The target is the HTH-type transcriptional repressor of iron proteins A from Pseudomonadota, a helix-turn-helix protein. The sequence used may represent one domain of it. The binder is a 94-residue minibinder.

Target sequence: MENLHLPVSQDARIRQLMEQMLAEPANKRTQAQWAQHIGMSTRSLSRTLQQQLGMSFGHWRRQLHVMLALQRLTQGVSVQSVALDLGYESASGFVTMFRKAVGKPPARYLAEKAAGGPLPSAPIAM

Starting binder sequence: RRVTDVEIVVRPSKLQPGKIAVAVWFVIRDDSPSDSTPSSWLVILFLPADAKLDEILETAARALASIIGVPDLELDVADQDGPGRYIVEVRSRD

A model of the two together, with the target as the first chain:
């Protein structure tokens, strides 16, 4: 099995946020709503994520969605079903997110994986 | 490179009904002479809801070994911090 992994924070409040997003990946809270939920300002959350992970909140969320999606897509679940389960309103919106996160659309990624091509890792900011 | 500070959290999966979600939180530490900052990571695995702890540990060990590029790792539970939350020790084979 290909093993995508996400960078995470050991800050207890951010760890709580990340655990809850993992449990409810279709949750539509904005970054500001998540910050309020864990007792941080939006700016403090953004700064800590950038400093520790080199990622924006939206970038991290997209990587989480990619990780969860690939486990179902490799089992043959349709892109549309996966998109809806992750809270996207359409397959097209999910494909746009996936391409931004992975650099290629899901169909091409899966075809290259079937041919033994390399799996992209979650990026670490420079 | 080596893996340390492994914690495994097991929950029922909402995305895949009838499965458990196994969140593996871990730290990668660099063994090289250049000093580098350890990094914290998450991988999530989905297993059948009837998977036993040994199967969970074995699956997590394979995932971690693949991530750090070693042939094998062994994982042993060192402690349990509540239902479904395991503090895990890592052993690598020589």
């Amino acid at each position: 099995m290909e093993n995508l992994h996400l960078p995470v924070s050991q800050d207890a409040r951010i760890r709580q946020l990340m655990e809850q997003m993992l449990a409810e990946p279709a949750n539509k809270r904005t970054q500001a709503q998540w910050a309020q939920h864990i007792g941080m300002s939006t700016r403090s959350l953004s700064r800590t994520l950038q400093q520790q992970l080199g990622m924006s909140f939206g970038h991290w969320r997209r990587q989480l969605h990619v990780m969860l999606a690939l486990q179902r897509l490799t089992q043959g679940v349709s892109v549309q079903s996966v998109a809806l389960d992750l809270g996207y309103e359409s397959a097209s919106g999910f494909v746009t997110m996936f391409r931004k996160a992975v650099g290629k659309p899901p169909a091409r990624y899966l075809a290259e994986k079937a041919a033994g091509g390399p799996l992209p890792s979650a990026p670490i900011a420079m | 490179r080596r893996v340390t500070d492994v914690e495994i959290v097991v929950r029922p999966s909402k995305l895949q009904p009838g499965k458990i979600a196994v969140a593996v939180w871990f730290v990668i530490r660099d063994d090289s002479p250049s000093d580098s900052t350890p990094s914290s990571w998450l991988v999530i695995l989905f297993l059948p809801a009837d998977a036993k702890l040994d199967e969970i540990l074995e699956t997590a060990a394979r995932a971690l070994a693949s991530i750090i590029g070693v042939p094998d790792l062994e994982l042993d539970v060192a402690d349990q911090d509540g239902p479904g939350r395991y503090i895990v020790e890592v052993r690598s084979r020589d």

The chemical problem here was a mixed surface. The target's N-terminal segment, from Met1 to Gln10, offered backbone groups along with the side chains of Leu4, His5, Leu6, Pro7 and Val8. Beside it lay a greasy patch built from Leu22, Met67 and Leu68, and around that patch sat charged and polar groups: Arg15, Glu19, Gln71, Arg72 and Asp85. A binder had to cover the greasy part, satisfy the exposed backbone and place its charges opposite the right partners.

The starting binder met the N-terminal segment with strand 4, where Ser40 and Leu42 made backbone-to-backbone hydrogen bonds to the target's Val8 and Leu6. Binder Glu7 faced target Arg15, and binder Arg85 faced target Glu19. Everything below is computed: the structures are models, and each outcome is a predicted change in binding that nobody has measured. Each candidate was compared with the best design up to that point, called the template.

## Trial 1: S40A and A63M

This candidate combined two substitutions, S40A on strand 4 and A63M on helix 1. Together they were predicted to leave binding to the target about as it was, so the starting design remained the template.

Binder Ser40 had packed against the target's Val8 and Gln10, with a hydrogen bond to Gln10 and a backbone pairing with Val8. Alanine lost the bond to Gln10 but kept the packing and the backbone pairing. At position 63, both the alanine and the methionine only grazed target Asn3. The likely reading is that the backbone pairing, which alanine retained, mattered more at position 40 than the serine hydroxyl. Because the two changes were made together, a small gain from one could be hiding a small loss from the other.

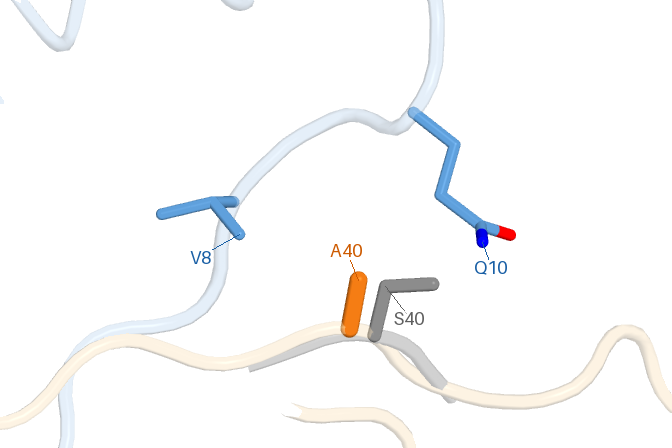
Close-up of S40A, with the old side chain in gray, the new one in orange and the target's Val8 and Gln10 in blue. Each close-up shows one of several predicted models, with close polar atoms joined by dashes; only those that persist from model to model count as bonds in the text.

## Trial 2: K14P and I44V

Mutant: K14P with I44V; predicted classification: affinity-enhancing. Both substitutions were carried forward into a new template.

Binder Lys14, in a loop, had formed a salt bridge with target Glu24. Proline gave that up and packed instead on the target's Ala23 and Pro25. On strand 4, binder Ile44 had covered Leu22, Met67 and Leu68 while its backbone bonded to Gln71, and the smaller valine preserved all of those contacts. One plausible inference is that a nonpolar loop residue suited the nonpolar surface at Ala23 and Pro25. The pair was never separated, however, so neither substitution can be credited alone.

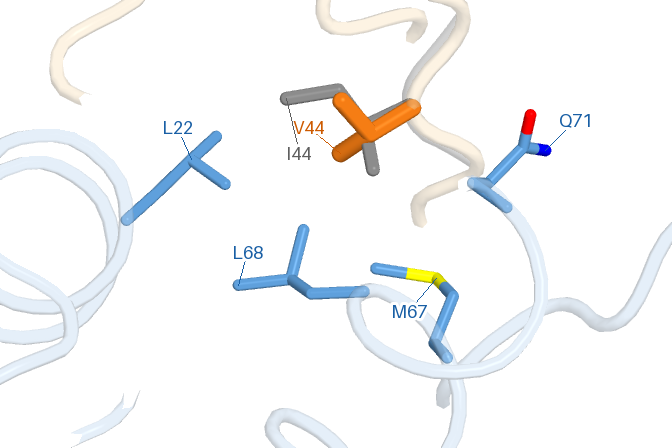
Close-up of I44V, showing the target's Leu22, Met67, Leu68 and Gln71.

## Trial 3: L15W and W41E

L15W and W41E — call: worse, by prediction. The template was unchanged.

Binder Leu15, a loop residue, had packed on target Pro25, Arg72 and Asp85. Tryptophan reached further, adding Leu68, Leu86 and a hydrogen bond to the backbone of Asp85. Binder Trp41 had lain against target His5, Leu6 and Pro7, whereas glutamate kept only Pro7 and a hydrogen bond to His5. The loss probably owed something to a charged side chain replacing a large aromatic one on a largely nonpolar stretch. The pairing leaves the effect of L15W itself unknown, though its extra contacts did not rescue the candidate.

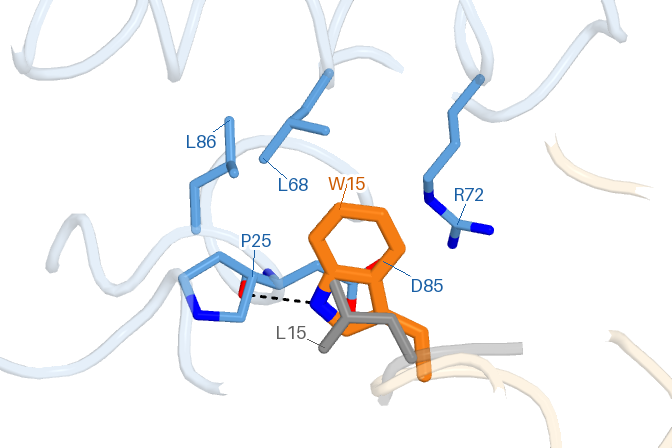
Close-up of L15W, showing the target's Pro25, Leu68, Arg72, Asp85 and Leu86.

## Trial 4: Q16Y

Were the binder to take on Q16Y, the expected result would be a loss of binding. The template kept its glutamine.

Binder Gln16 sat in the same loop, packed on target Arg72 and hydrogen-bonded to Gln75. Tyrosine still packed on Arg72 and picked up contact and a hydrogen bond with Asp85, but it lost the bond to Gln75. Binder Pro14 also let go of target Pro25. Tyrosine is much bulkier than glutamine, and the lost proline contact hints that the loop had to adjust to fit it.

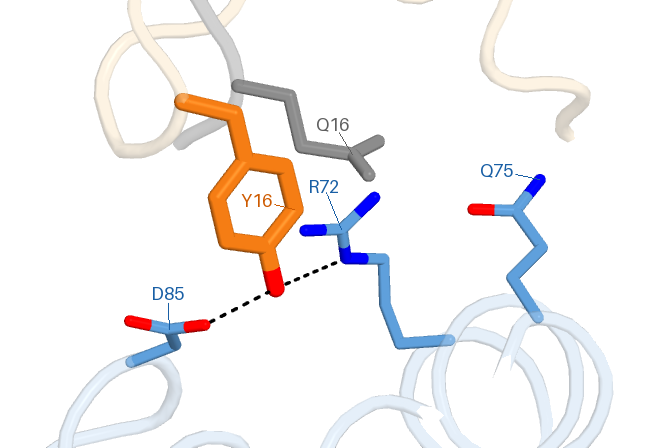
Close-up of Q16Y, showing the target's Arg72, Gln75 and Asp85.

## Trial 5: E7P and A63N

E7P and A63N in the binder were together predicted to weaken binding to the target by a large margin. Neither was kept.

Binder Glu7, on strand 2, had held a salt bridge with target Arg15, and proline left nothing steady in its place. At position 63, asparagine did what alanine could not, packing on target Asn3 and hydrogen-bonding to it. Elsewhere the backbone bond from binder Val44 to target Gln71 disappeared, while binder Pro38 and Ser39 gained contacts with target Pro7 and Gln10. The most economical inference is that removing a negative charge opposite an arginine was costly. The new contact at Asn3 did not make up for it, and its separate effect cannot be read from this pair.

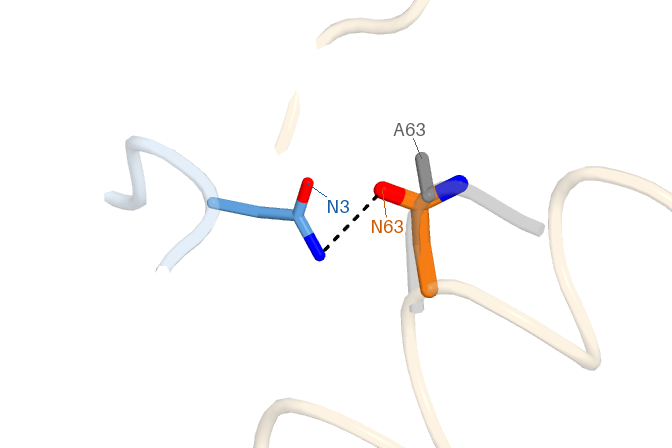
Close-up of A63N, showing the target's Asn3.

## Trial 6: L42I

Mutant: L42I; predicted classification: affinity-reducing. Leucine stayed in the template.

Binder Leu42 lay in the middle of strand 4, its backbone paired with target Leu6 and its side chain on Val8. Isoleucine retained the pairing and the Val8 contact and even added packing on Leu6. The only recorded loss was at a neighbor, where binder Trp25 no longer touched target Met18. Since the two side chains have the same number of carbons and equal greasiness, the difference presumably lay in shape, although the contacts themselves barely account for it.

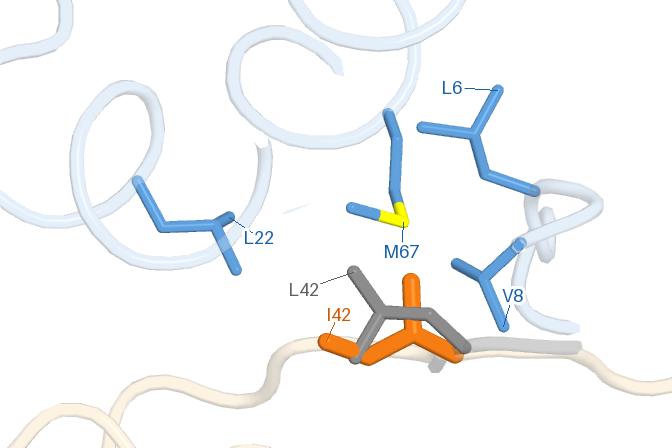
Close-up of L42I, showing the target's Leu6, Val8, Leu22 and Met67.

## Trial 7: A23L

A23L — call: far worse, by prediction. The substitution was dropped.

Binder Ala23, on strand 3, made only marginal contact with target Leu22. Leucine packed on Leu22 properly, a greasy side chain against another, which on paper looks like a gain. The contacts therefore do not explain the result. The added bulk may have cost something that the contact list does not show.

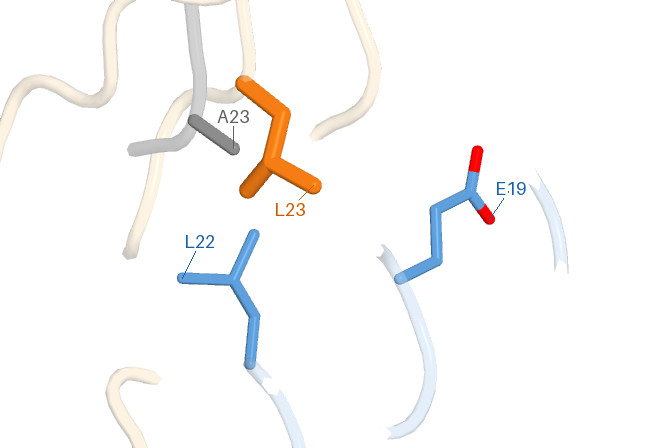
Close-up of A23L, showing the target's Glu19 and Leu22.

## Trial 8: E7D and L42F

Were the binder to take on E7D and L42F together, the expected result would be a large loss of binding. The template stood.

Aspartate at binder position 7 preserved the salt bridge with target Arg15, being shorter than glutamate but equally charged. Phenylalanine at position 42 kept the backbone pairing with target Leu6 and packed on more of the target than leucine had: Leu6, Val8, Trp60 and Met67. Even so, the candidate fell well short. Nothing in the contacts accounts for this, and the pair does not reveal which substitution did the harm. It does show that a longer list of contacts need not mean stronger predicted binding.

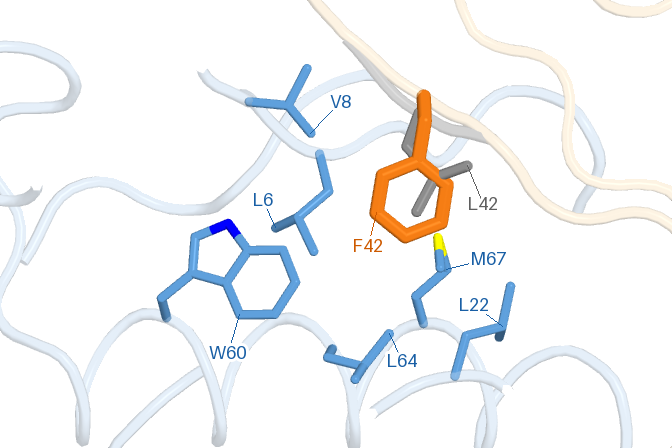
Close-up of L42F, showing the target's Leu6, Val8, Leu22, Trp60, Leu64 and Met67.

## Trial 9: S40M

S40M in the binder was predicted to weaken binding to the target. Serine remained in place.

Methionine kept the backbone pairing with target Val8 and packed on both Val8 and Gln10, but the hydrogen bond from Ser40 to Gln10 was gone. Alanine in the first trial had lost the same bond without a net penalty, so that loss alone is a weak explanation. Size is a better candidate: methionine is far larger than either serine or alanine, and this edge position may have had little room for it.

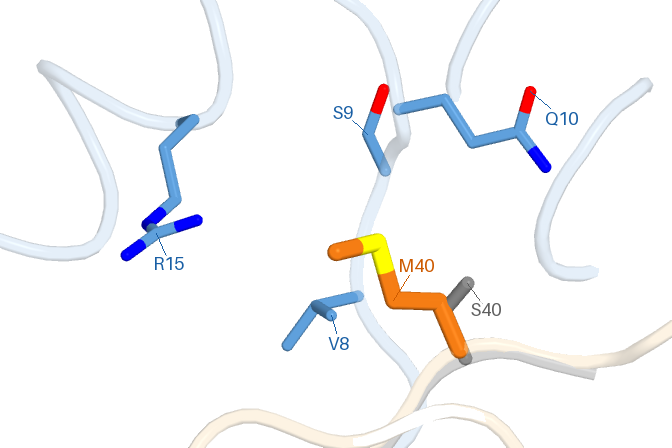
Close-up of S40M, showing the target's Val8, Ser9, Gln10 and Arg15.

## Trial 10: L42F and R85F

Mutant: L42F with R85F; predicted classification: strongly affinity-reducing. Neither substitution entered the template.

In the template, binder Leu42 paired with target Leu6 and packed on Val8, while binder Arg85, on strand 6, formed a salt bridge with target Glu19 despite sitting near the like-charged Arg15. The model did not place either phenylalanine reliably, so no new contacts can be described. What is certain is that R85F removed a positive charge that had faced a glutamate, a reasonable though partial explanation. The share due to each substitution is unresolved.

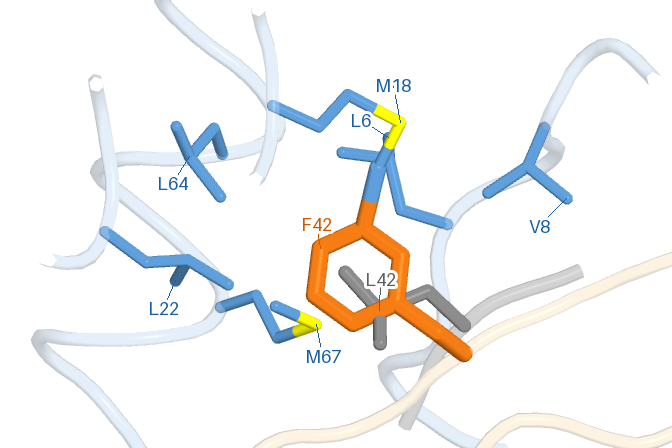
Close-up of L42F, showing the target's Leu6, Val8, Met18, Leu22, Leu64 and Met67.

## Trial 11: F26Q

F26Q — call: far worse, by prediction. Phenylalanine was retained.

Binder Phe26, on strand 3, had packed on target His5. Glutamine abandoned His5 and only brushed Gln10. The disturbance spread to strand 4, where binder Ser40 lost its packing on Val8 and its hydrogen bond to Gln10, and binder Trp41 lost Leu6. This single substitution isolates the position: the inference is that an aromatic side chain was needed against the histidine, and a polar, flexible one was no substitute.

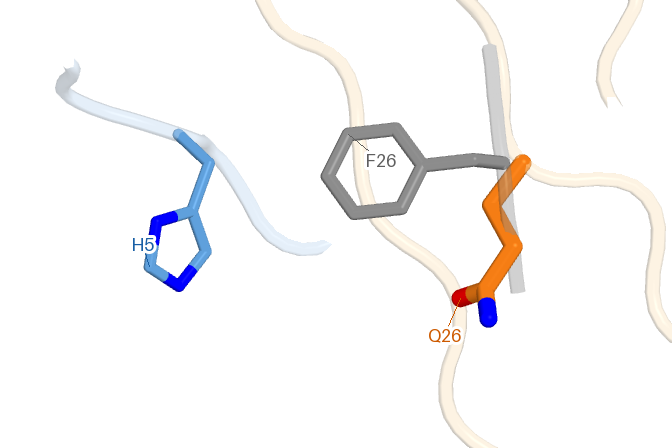
Close-up of F26Q, showing the target's His5.

## Trial 12: V43S

Were the binder to take on V43S, the expected result would be essentially no change in binding. The template was left alone.

Binder Val43, on strand 4, made light contact with target Asn3, Leu4, His5 and Met67. Serine exchanged that for a hydrogen bond to the backbone of Leu4, and binder Ser66 gained one to Asn3. A small polar residue was apparently as acceptable here as a small greasy one, with the new hydrogen bond perhaps offsetting the lost nonpolar surface.

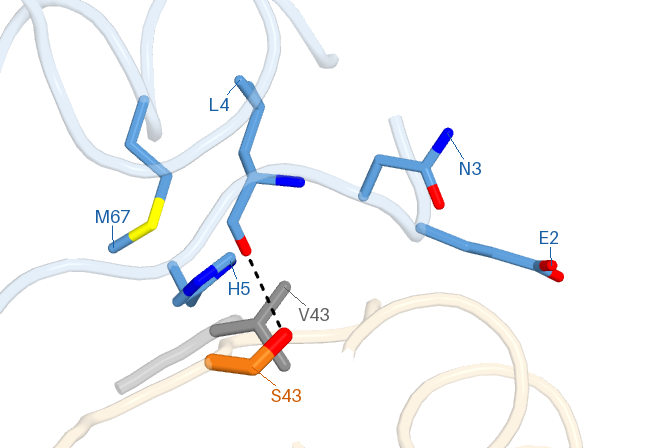
Close-up of V43S, showing the target's Glu2, Asn3, Leu4, His5 and Met67.

## Trial 13: W41A

W41A in the binder was predicted to weaken binding to the target. Tryptophan stayed.

Binder Trp41 had covered target His5, Leu6 and Pro7, and alanine merely skimmed them and Val8. Binder Trp25 also lost its contact with target Met18. With only one substitution in play, the inference is cleaner than in the earlier W41E pairing: this stretch seemed to want a large aromatic surface, and alanine was too small to supply it.

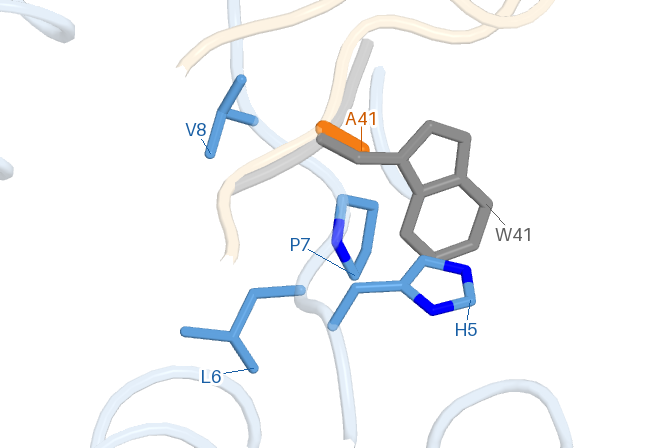
Close-up of W41A, showing the target's His5, Leu6, Pro7 and Val8.

## Trial 14: R85M

Mutant: R85M; predicted classification: affinity-reducing. Arginine was kept.

Binder Arg85 had bridged to target Glu19 while standing close to Arg15, a favorable and an unfavorable charge pairing at once. Methionine, long but uncharged, made no steady contact with the target. Since removing both interactions was harmful on balance, the attraction to Glu19 probably outweighed the repulsion from Arg15.

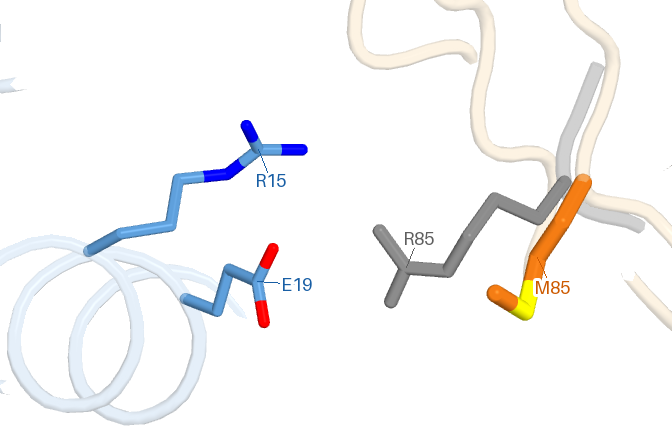
Close-up of R85M, showing the target's Arg15 and Glu19.

## Trial 15: I67L

I67L — call: no real difference, by prediction. The template did not change.

Binder Ile67, on helix 1, had packed on target Asn3 and His5. Leucine held on to His5 and let go of Asn3, while binder Val43 came into contact with His5. The two residues are equally greasy and similar in size, which probably explains why the exchange was tolerated.

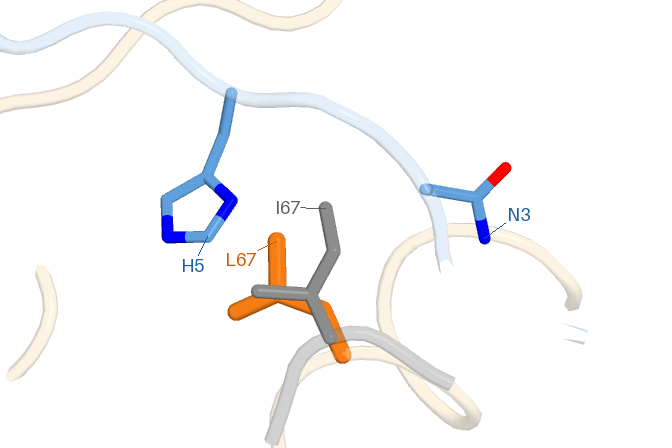
Close-up of I67L, showing the target's Asn3 and His5.

## Trial 16: L42A

Were the binder to take on L42A, the expected result would be a loss of binding. Leucine again held its place.

Alanine maintained the backbone pairing with target Leu6 but dropped the side chain's packing on Val8. Binder Trp25 and Val43 gained contacts with target Leu22 and His5, which did not compensate. The inference is that the backbone pairing was not enough by itself, and that position 42 also needed a greasy side chain of sufficient size.

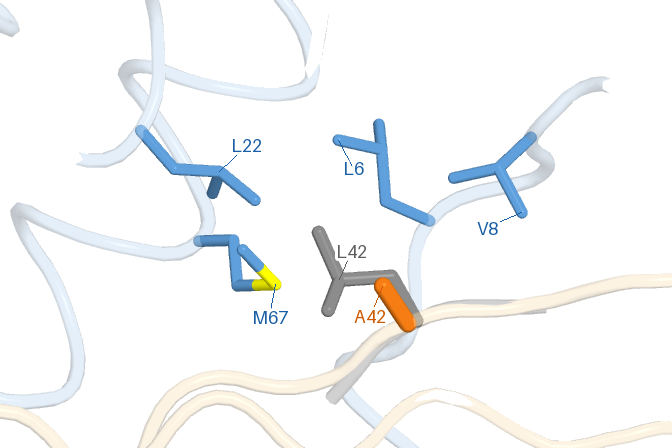
Close-up of L42A, showing the target's Leu6, Val8, Leu22 and Met67.

## Trial 17: F46I

F46I in the binder was predicted to strengthen binding to the target. It was carried forward, giving a new template with K14P, I44V and F46I.

Binder Phe46, toward the end of strand 4, had packed on target Leu68 and Gln71. Isoleucine kept only Gln71, so the gain came with fewer contacts, and the contacts do not explain it. A smaller, still nonpolar side chain may simply have fitted better here.

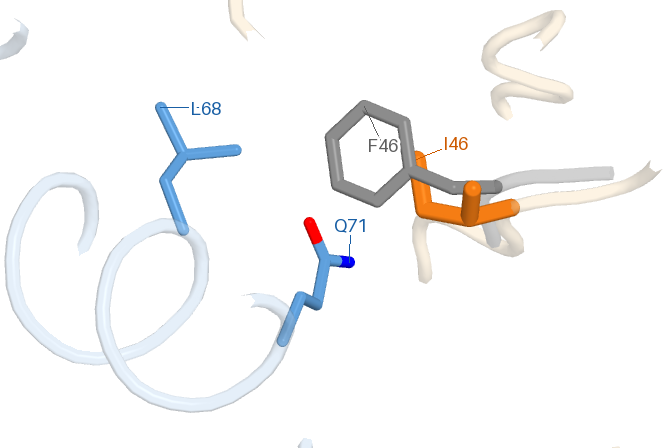
Close-up of F46I, showing the target's Leu68 and Gln71.

## Trial 18: S13D and S40P

Mutant: S13D with S40P; predicted classification: affinity-reducing. The template was not altered.

Binder Ser13, a loop residue, had no steady partner, and aspartate gave it a salt bridge with target Arg72. At position 40, proline kept the backbone pairing with Val8 and packed on Val8 and Gln10, but lost the hydrogen bond to Gln10. Binder Trp25 again lost Met18, while binder Val44 gained Leu68. Proline's bulk and rigidity may have counted against it on this strand. The pair cannot show whether S13D helped, hurt or did nothing.

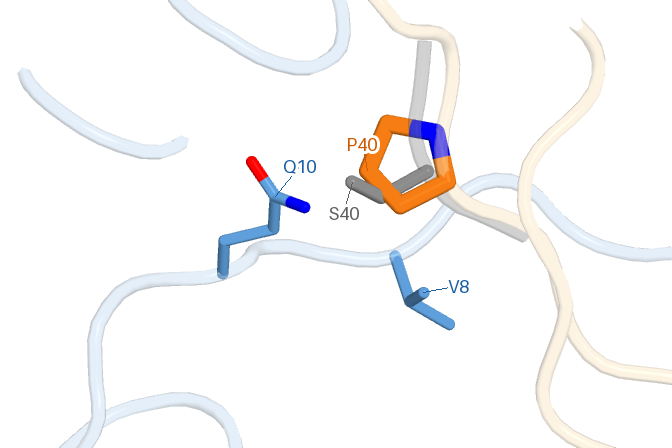
Close-up of S40P alongside S13D, showing the target's Val8 and Gln10.

## Trial 19: Q16Y and S40P

Q16Y and S40P — call: far worse, by prediction. Neither was adopted.

Tyrosine at binder position 16 packed on target Arg72 just as glutamine had. Proline at position 40 again kept the pairing with Val8 and the packing on Val8 and Gln10 without the hydrogen bond to Gln10. So few contacts changed that they do not explain so large a drop. Q16Y had already looked unfavorable alone, and adding S40P did nothing to offset it.

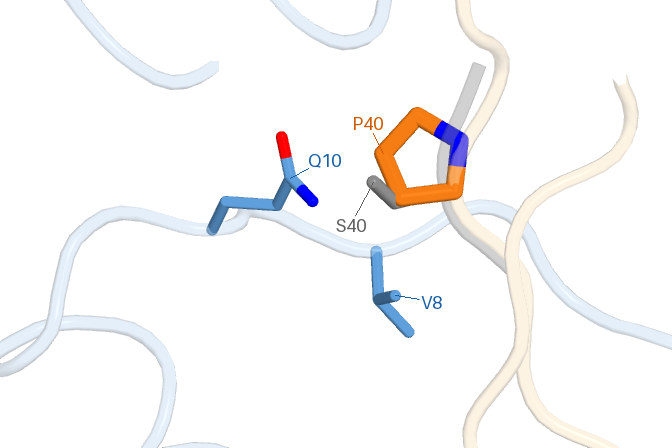
Close-up of S40P alongside Q16Y, showing the target's Val8 and Gln10.

## The best design

The best design overall was the template from trial 17, the starting binder with K14P, I44V and F46I. It was predicted to bind better than the start, and its interface was modelled with confidence.

Final binder sequence: RRVTDVEIVVRPSPLQPGKIAVAVWFVIRDDSPSDSTPSSWLVVLILPADAKLDEILETAARALASIIGVPDLELDVADQDGPGRYIVEVRSRD

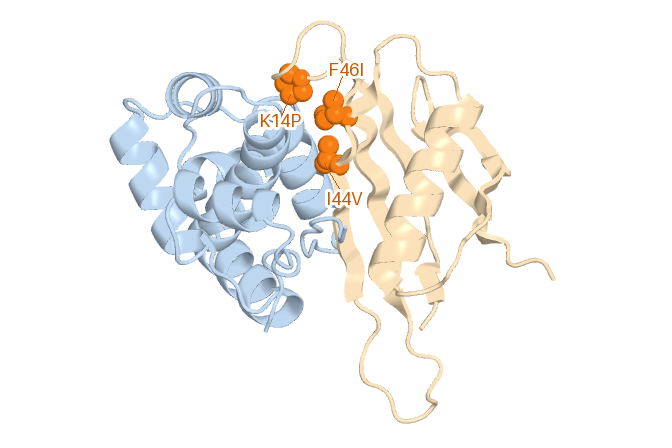
The whole final complex, with the target in pale blue, the binder in pale orange and the side chains that differ from the start as orange spheres.

## What this target wants from a binder

The predictions favor strand 4 as the backbone of the interface. Its residues 40 and 42 pair with the target's Val8 and Leu6, and the side chains have to fit around that pairing. Position 42 favors leucine: alanine and isoleucine each did worse alone, and phenylalanine appeared only in pairs that did much worse. Position 40 seems to want something small. Serine served well and alanine was tolerated alongside A63M, whereas methionine lost ground and proline appeared only in losing pairs.

The target's His5, Leu6 and Pro7 call for aromatic cover. Phe26 and Trp41 supplied it, and polar or small replacements were unfavorable, with W41E tested only beside L15W. Near the greasy patch and Gln71, smaller branched side chains look suitable: isoleucine at 46 on its own evidence, valine at 44 only in company with K14P. Proline at 14 carries the same reservation.

Charge should be matched. An acid at position 7 facing Arg15 and an arginine at 85 facing Glu19 both appear worth keeping, though position 7 was only ever changed in pairs. Glutamine at 16 is preferred to tyrosine. Positions 43 and 67 are more forgiving, accepting serine and leucine respectively.

The main things to avoid are bulk at positions 23 and 40, loss of the aromatic residues over His5, and loss of the charge facing Glu19. A longer contact list is also a poor guide by itself: A23L gained packing and was predicted to be far worse, while F46I gave some up and was predicted to be better.